# Side-chain swaps in a nanobody against YwzG

The starting design was a 116-residue nanobody modelled against a helical surface of YwzG, a putative bacterial DNA-binding protein.

Target: MRITKDLVAASATPLVLGILAEGQSYGYAILRQVDELSGGQLEWTEGLLYPLLHRLERLGHVDSAWETPDGGRRRKYYRITEQGRAELAAQRQQWAAVVETLRGVWSATQFVRPMPALLWEVGG

Starting nanobody: QVQLQESGGGLVQAGGSLRLSCVASGRTDGLDMMVWFRQAPGKERKFVAAIEGRSTDYAESVKGRFTISRDNAKNTVHLQMNSLKPEDTAVYYCHSVDLEKFEEYWGKGTQVTVSS

Structure prediction before any mutation:
């Protein structure tokens, strides 16, 4: 199933910040993790992720540094800032409210209770 | 509905310079960031440089040699490429994204060939 661009766009910031809240990461690793977590349904590319990370850094939600871990290639690592953690917390609260509201409406419309007890007693 | 057109590619000797341009047309409102990518033969497309407002970013391999700049009045972004090396040989693509709509736009690319 492919998730619509509006929902992908709306979830992008809390996804990146949530991933970085668990530890610093770099562009390709973030893309792979989004793909794994979503089962491929969000369809992120480096063409989308790079501008998002640049914006988050400009807004102060992440910062970055070049590092060469354990004899590997030099990579630009991103880290969530304290301001980024505050934004993530705000996003989590808003998404939780939206999800709970939708779940309530969908549960009410999905479970139409038949009248089996009344029907069976009459029928006999 | 957004069109990106690159120009300024060509053949140049190692150590030389080129200036690429990318003109954006159509519904350009909401295009906050402009990015250059490049793709060498048989390789994946790779980030080169980005500009958003006054903020710039560069791939490590081009820092100090390439400069990205923007002319907002003309909806044009430039990539000044100095001290070119044979490994800079690639098709250079202009890229933009509308992060509110998560929509990507790509140019057709311009070939840069650096001979030794």
């Amino acid at each position: 199933m492919r998730i619509t661009k509006d929902l992908v766009a709306a979830s992008a910031t809390p996804l990146v910040l949530g991933i970085l809240a668990e530890g610093q990461s770099y562009g390709y690793a973030i893309l792979r993790q989004v793909d794994e977590l979503s089962g491929g349904q969000l369809e992120w590319t480096e063409g989308l992720l790079y501008p998002l990370l640049h914006r988050l850094e400009r807004l102060g939600h992440v910062d970055s540094a070049w590092e060469t871990p354990d004899g590997g290639r030099r990579r630009k690592y991103y880290r969530i800032t304290e301001q980024g953690r505050a934004e993530l917390a705000a996003q989590r609260q808003q998404w939780a409210a939206v999800v709970e509201t939708l779940r309530g409406v969908w549960s009410a419309t999905q479970f139409v209770r038949p009248m089996p007890a009344l029907l069976w007693e009459v029928g006999g | 509905q957004v069109q990106l057109q690159e120009s300024g590619g060509g053949l140049v000797q190692a150590g030389g310079s080129l200036r690429l341009s990318c003109v954006a047309s159509g519904r350009t409102d909401g295009l906050d960031m402009m990015v250059w990518f490049r793709q060498a033969p048989g390789k994946e497309r790779k980030f080169v440089a980005a500009i958003e407002g006054r903020s710039t970013d560069y791939a490590e391999s081009v820092k100090g040699r390439f400069t990205i700049s923007r002319d907002n009045a003309k909806n044009t972004v430039h990539l000044q490429m100095n001290s070119l090396k044979p490994e800079d040989t690639a098709v250079y693509y202009c890229h933009s994204v509308d992060l509110e709509k998560f929509e990507e736009y790509w140019g057709k690319g311009t070939q840069v060939t650096v001979s030794s």

Numbering is sequential along each chain, with no antibody scheme. CDR3 supplied much of the interface, placing binder V97 and L99 on target P51 and binder F102 in a hydrophobic pocket. Binder M33 also met target P51, while acidic residues paired with target R55, R58, R74 and K76.

All structures and binding outcomes here are computed, with no experiments behind them. Each mutant was made from and compared with the best design so far, called the template.

## Y to F at position 58

Binder Y58, in CDR2, only grazed target W66. With F there, the nanobody was predicted to grip about as tightly as the template. The new ring grazed the same residue, suggesting that the hydroxyl mattered little.

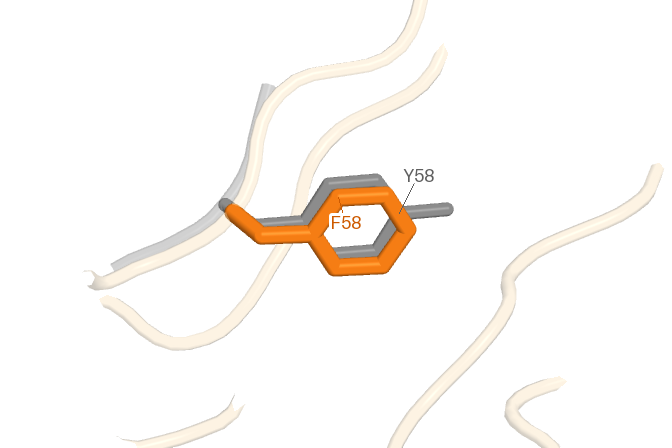
Y to F at position 58, with no target residue near enough to draw; close-ups show old side chains gray, new ones orange and target residues blue. Dashes in these pictures mark polar contacts in a single prediction; some don't hold up in repeat predictions, and the text doesn't count them.

## V to N at position 97, L to F at position 99

Binder V97 rested on target P51, and binder L99 on target P51, L52 and R55. The mutant's affinity was estimated to be far below the template's. No reliable pose emerged. A polar amide may suit the proline surface poorly, but either swap could have been responsible.

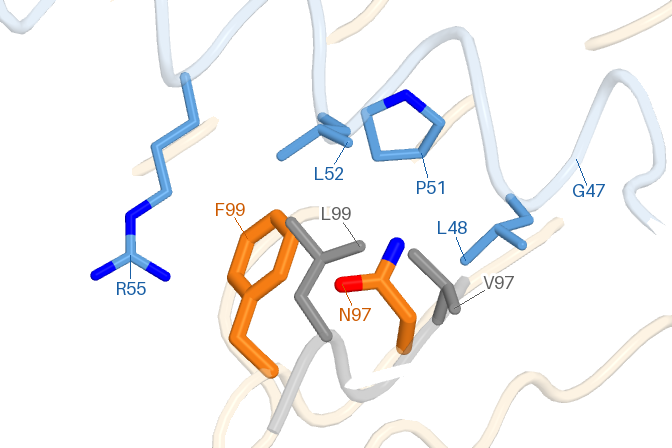
The swaps at 97 and 99 beside target G47, L48, P51, L52 and R55.

## M to E at position 33

Binder M33, in CDR1, lay against target P51 and H54. Under this swap, predicted affinity moved downward. The placement became uncertain, plausibly because a carboxylate pays to shed its water against these rings.

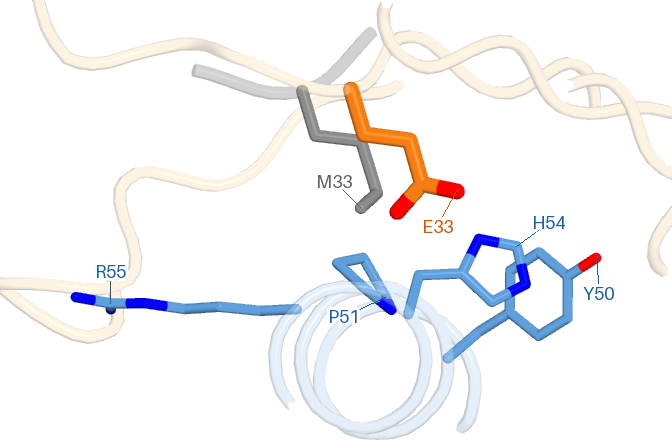
M to E at position 33 near target Y50, P51, H54 and R55.

## E to D at position 103

Binder E103 had no consistent partner. The modelled grip with D stayed near the template's. D103 formed a salt bridge with target K5 and binder E60 hydrogen-bonded to target W66, but binder F102 left target W44, so gains and losses may have cancelled.

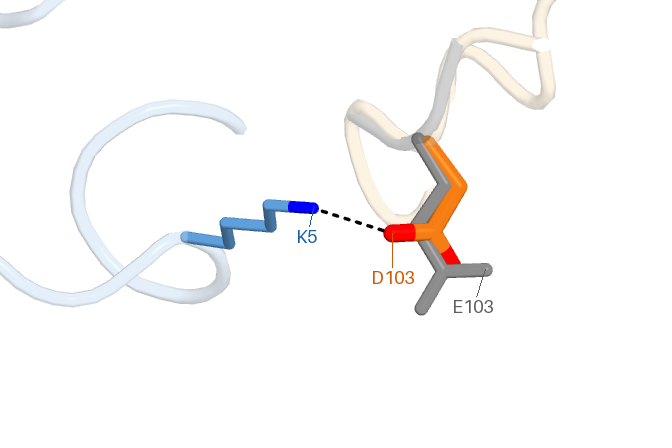
E to D at position 103 beside target K5.

## T to A at position 56, Y to K at position 58

Binder T56 brushed target H54, and binder Y58 brushed target W66. Estimated affinity was close to the template's. A56 had no lasting contact, K58 remained marginal, and binder F37 reached target G47. Both swapped positions appeared peripheral.

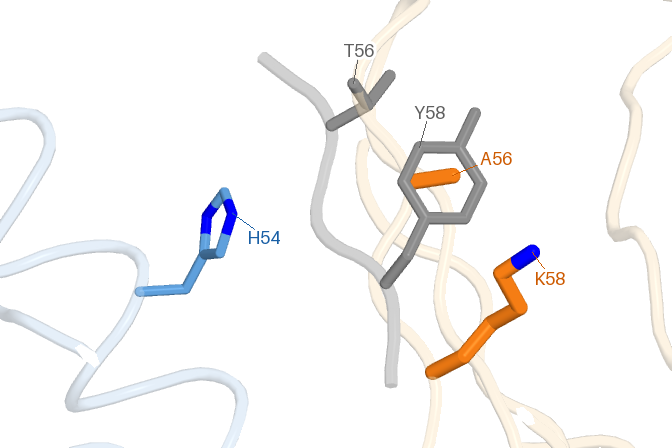
The swaps at 56 and 58, with target H54.

## M to I at position 33, L to F at position 99

Binder M33 and L99 shared target P51 and covered its neighbours. Predicted affinity hardly moved. Both replacements kept their predecessors' partners, consistent with a need for nonpolar cover. However, binder E60 lost its packing on target W66 and R74, and binder E100 its bridge to target R55.

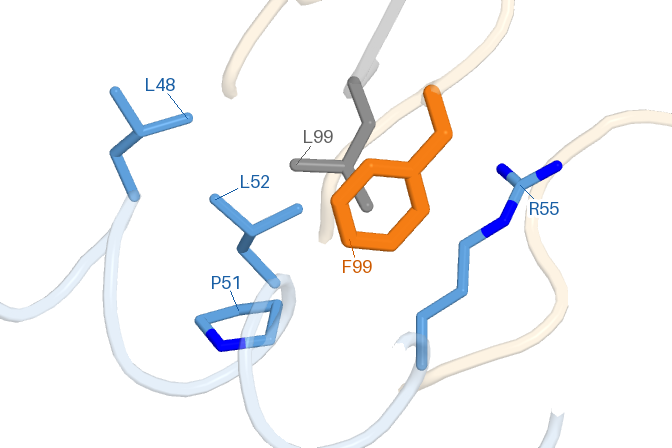
L to F at position 99 against target L48, P51, L52 and R55.

## D to Y at position 57, E to P at position 100, E to D at position 104

Binder D57 and E100 paired with target K76 and R55, respectively. Binder E104 hydrogen-bonded to target T45 and lay on target G47 and L48. The mutant was predicted to grip far more loosely than the template, and had no trustworthy pose. Lost charge pairing or a proline-constrained CDR3 could explain this.

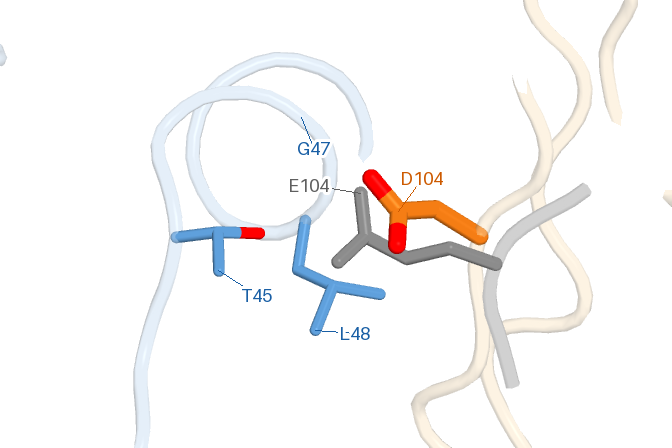
E to D at position 104 near target T45, G47 and L48.

## L to F at position 99, E to G at position 100

Binder L99 covered target P51, L52 and R55, and binder E100 bridged to that arginine. Estimated affinity was lower than the template's. The pose was unresolved; glycine may have loosened the loop just where it had a larger ring to accommodate.

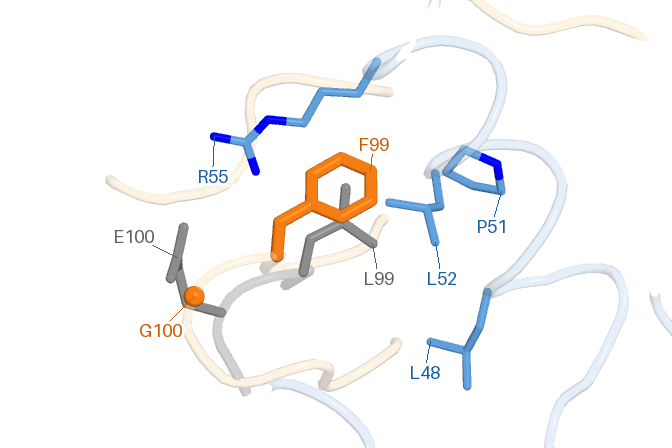
The swaps at 99 and 100 by target L48, P51, L52 and R55.

## E to D at position 100

This swap shortened binder E100, a charge partner of target R55. Computed affinity stayed about level. D100 kept the salt bridge, so either length apparently reached.

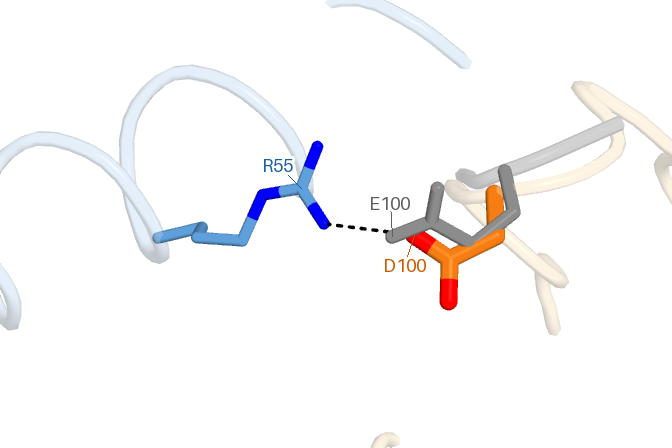
E to D at position 100 beside target R55.

## F to V at position 102

Binder F102 occupied the pocket formed by target V8, A9, A12, W44 and L48. With V, the nanobody was predicted to grip more tightly, and this mutant became the template. V102 touched target K5, V8, A9 and L48, giving up A12 and W44, while binder E104 stopped packing on target L48. These contacts do not explain the gain.

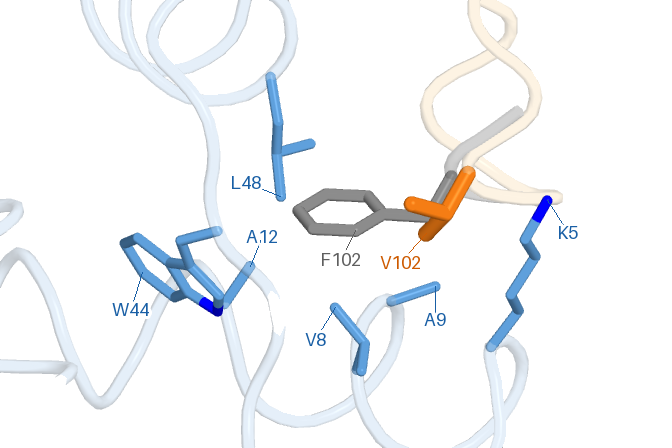
F to V at position 102 among target K5, V8, A9, A12, W44 and L48.

## M to V at position 33, L to I at position 99

Binder M33 and L99 both leaned on target P51. Estimated affinity fell far below that of the V102 template, and no dependable pose was found. Two side chains branching close to the backbone may have fitted badly together, although I33 had been tolerated earlier.

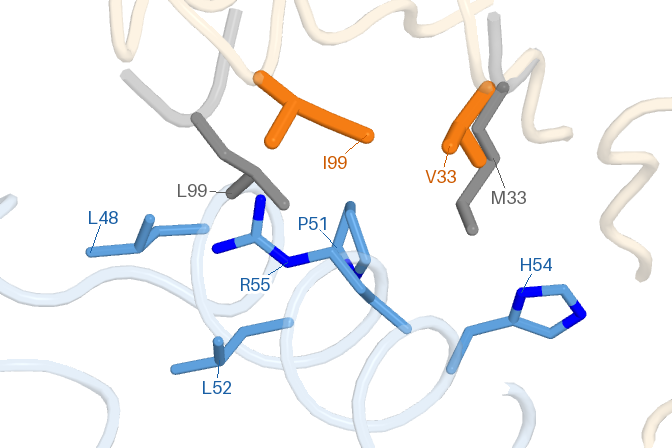
The swaps at 33 and 99, overlaid on the earlier pose with target L48, P51, L52, H54 and R55.

## L to F at position 99

Here binder L99, on target P51, L52 and R55, was replaced alone. Predicted affinity dropped steeply, and the placement was uncertain. Since F99 had been tolerated alongside binder I33 and F102, its fit probably depended on the surrounding residues.

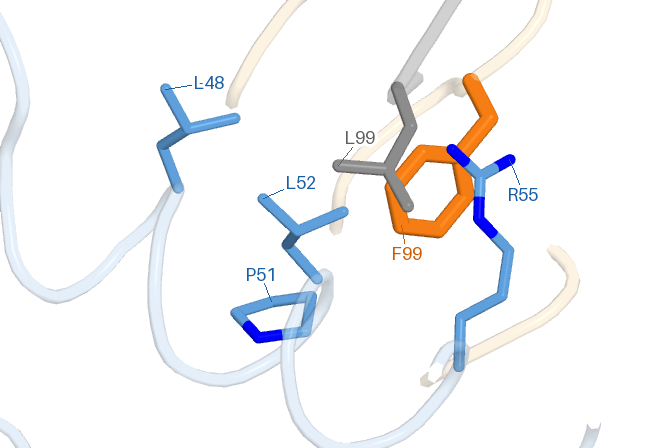
L to F at position 99, overlaid on the earlier pose with target L48, P51, L52 and R55.

## D to S at position 57, V to W at position 102, E to D at position 104

Binder D57 touched target H54 and paired with target K76. Binder V102 sat on target K5, V8, A9 and L48, and binder E104 met target T45 and G47. The modelled grip was far tighter than the template's, so all three swaps were carried forward.

The pose shifted. W102 contacted target V8, A9, A12, W44, L48 and L52, and hydrogen-bonded to the backbone of target E43. S57 hydrogen-bonded to target H54, D104 lay on target G47 and L48, and binder E52 gained a bridge to target R55. Binder M33 left target H54, binder F37 left target E46, and binder K46 escaped a like-charge encounter with target R73.

An indole offers a broad nonpolar face plus a hydrogen-bond donor, an appealing match for this pocket, but its contribution was never isolated.

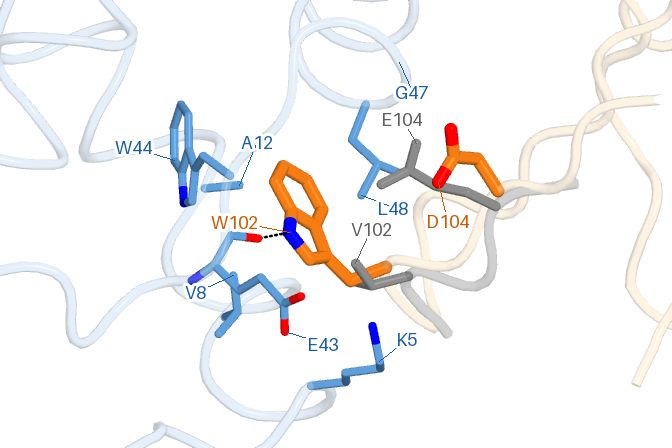
The swaps at 102 and 104 among target K5, V8, A12, E43, W44, G47 and L48.

## E to Q at position 52, S to R at position 55

Binder E52 bridged target R55 and R58, while binder S55 skimmed target R58. Estimated affinity was far lower than that of the W102 template. Q52 made only neutral contacts, hydrogen-bonding to target H54 and R58, and binder S57 lost its hydrogen bond. The new binder arginine pressed against target R58, so repulsion probably compounded the loss of the acid.

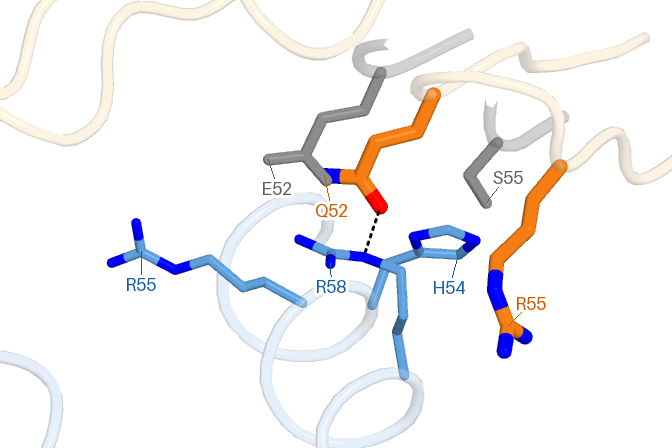
The swaps at 52 and 55 facing target H54, R55 and R58.

## E to Y at position 52

Binder E52, the partner of target R55 and R58, was now changed alone. Predicted affinity moved sharply downward. Y52 packed against and hydrogen-bonded to target R58. As in the previous mutant, binder M33 regained target H54 and binder E103 paired with target K5, without making up the loss. The negative charge seemed to be what mattered.

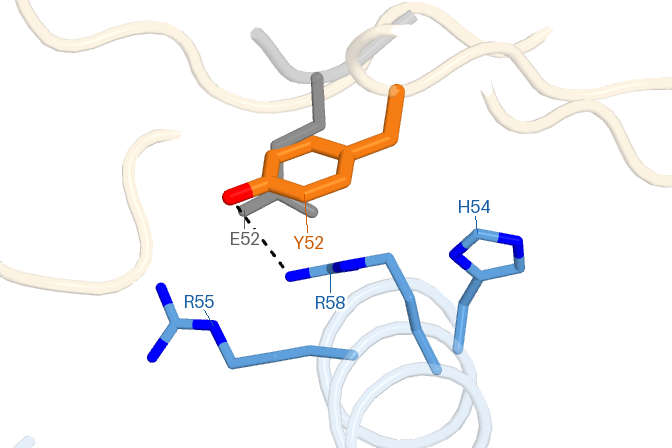
E to Y at position 52 facing target H54, R55 and R58.

## H to S at position 95, L to N at position 99

Binder H95 sat on target G47 and hydrogen-bonded to its backbone; binder L99 covered target P51, L52 and R55. The predicted grip was much looser than the template's, with no credible pose. Serine was probably too short to reach, and asparagine may have been too polar for its patch.

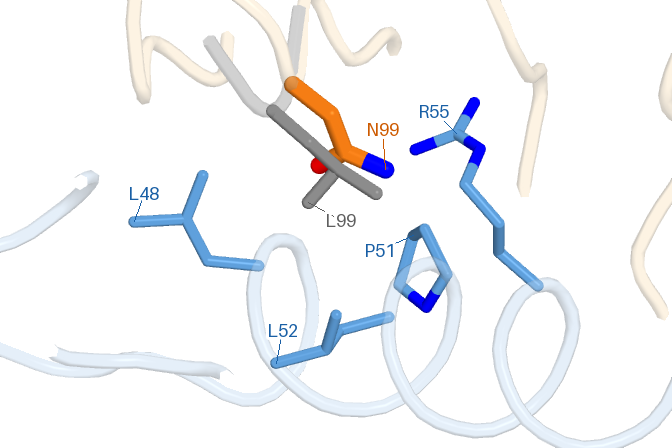
L to N at position 99 near target L48, P51, L52 and R55.

## L to F at position 99, E to S at position 100

Binder L99 again started on target P51, L52 and R55, with binder E100 bridging to the arginine. Estimated affinity was higher than the template's, and the pair was kept. F99 retained the leucine's partners, S100 lightly touched target D6 and A9, and binder E103 paired with target K5. Perhaps the shifted pose and a small neighbour accommodated the ring, while binder E52 still balanced target R55.

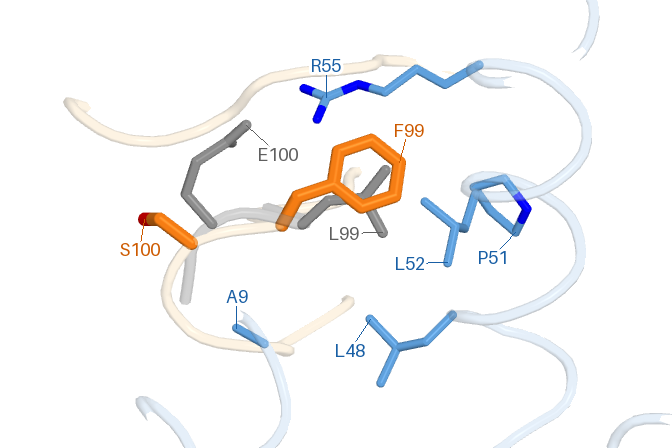
The swaps at 99 and 100 among target A9, L48, P51, L52 and R55.

## A to S at position 50, S to H at position 57, D to E at position 104

Binder A50 grazed target H54, binder S57 hydrogen-bonded to it, and binder D104 rested on target G47 and L48. Computed affinity declined from the F99/S100 template. Yet S50, H57 and E104 hydrogen-bonded to target H54, E57 and T45, respectively. Binder E44 drew near target E46, and that repulsion may have helped outweigh the new bonds.

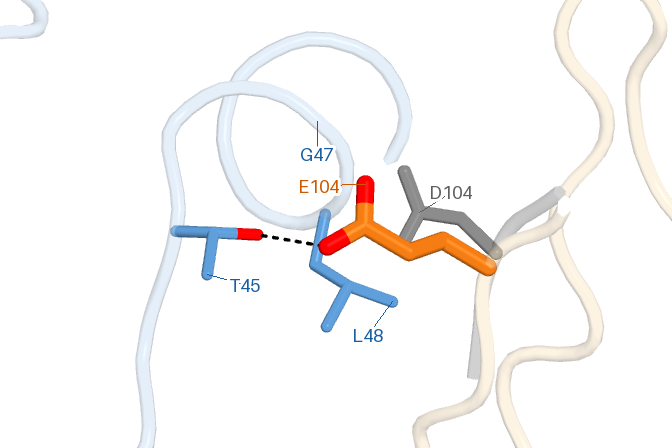
D to E at position 104 beside target T45, G47 and L48.

## A to S at position 50, S to D at position 100

Binder A50 was at the edge of target H54, and binder S100 at the edge of target D6 and A9. The mutant was predicted to hold more loosely than the template. Those faint contacts persisted, leaving the cause unclear. An acid at 100, tolerated earlier, now lay near target D6, though S50 could also have contributed.

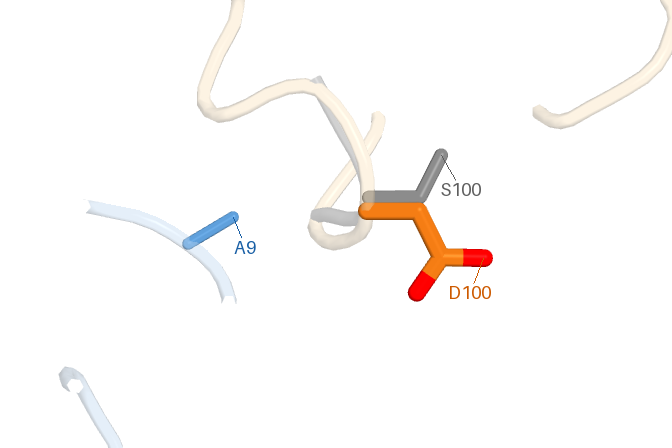
S to D at position 100 beside target A9.

## The resulting design

The best design carried S57, F99, S100, W102 and D104. It had a confidently modelled interface and far better predicted binding than the start.

Final nanobody: QVQLQESGGGLVQAGGSLRLSCVASGRTDGLDMMVWFRQAPGKERKFVAAIEGRSTSYAESVKGRFTISRDNAKNTVHLQMNSLKPEDTAVYYCHSVDFSKWEDYWGKGTQVTVSS

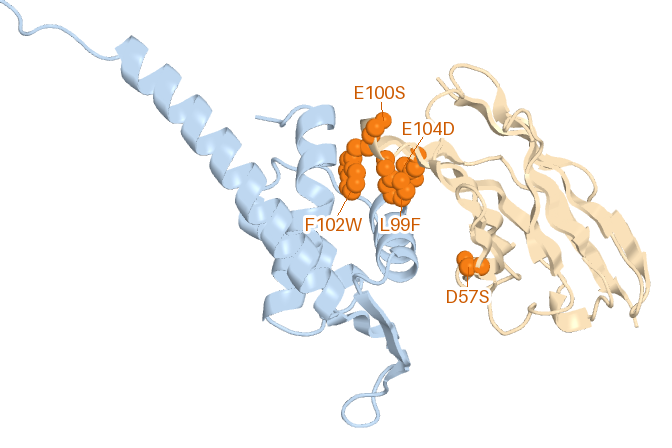
The final complex, with the target pale blue, the binder pale orange and side chains differing from the start as orange spheres.

## What this target wants

The predictions favor nonpolar cover over target P51 and L52, supplied by binder M33, V97 and F99. Phenylalanine at 99 suited only some backgrounds, whereas leucine served through several templates. The pocket around target V8, A12, W44 and L48 took hydrophobic residues at binder 102, with tryptophan in the best design, although size alone did not predict the outcome.

The clearest charge preference was for an acid at binder 52, facing target R55 and R58. In the best model, binder D32 also paired with target R55 and binder E103 with target K5. Binder H95 and D104 lay over target G47, and a small hydroxyl at binder 57 reached target H54.

The predictions argue against neutralizing binder 52 or putting a charge at 33. More tentatively, since these came in combinations, they disfavor polar residues at 97 and 99, shortening H95, glycine or proline at 100, and positive charge beside target R58.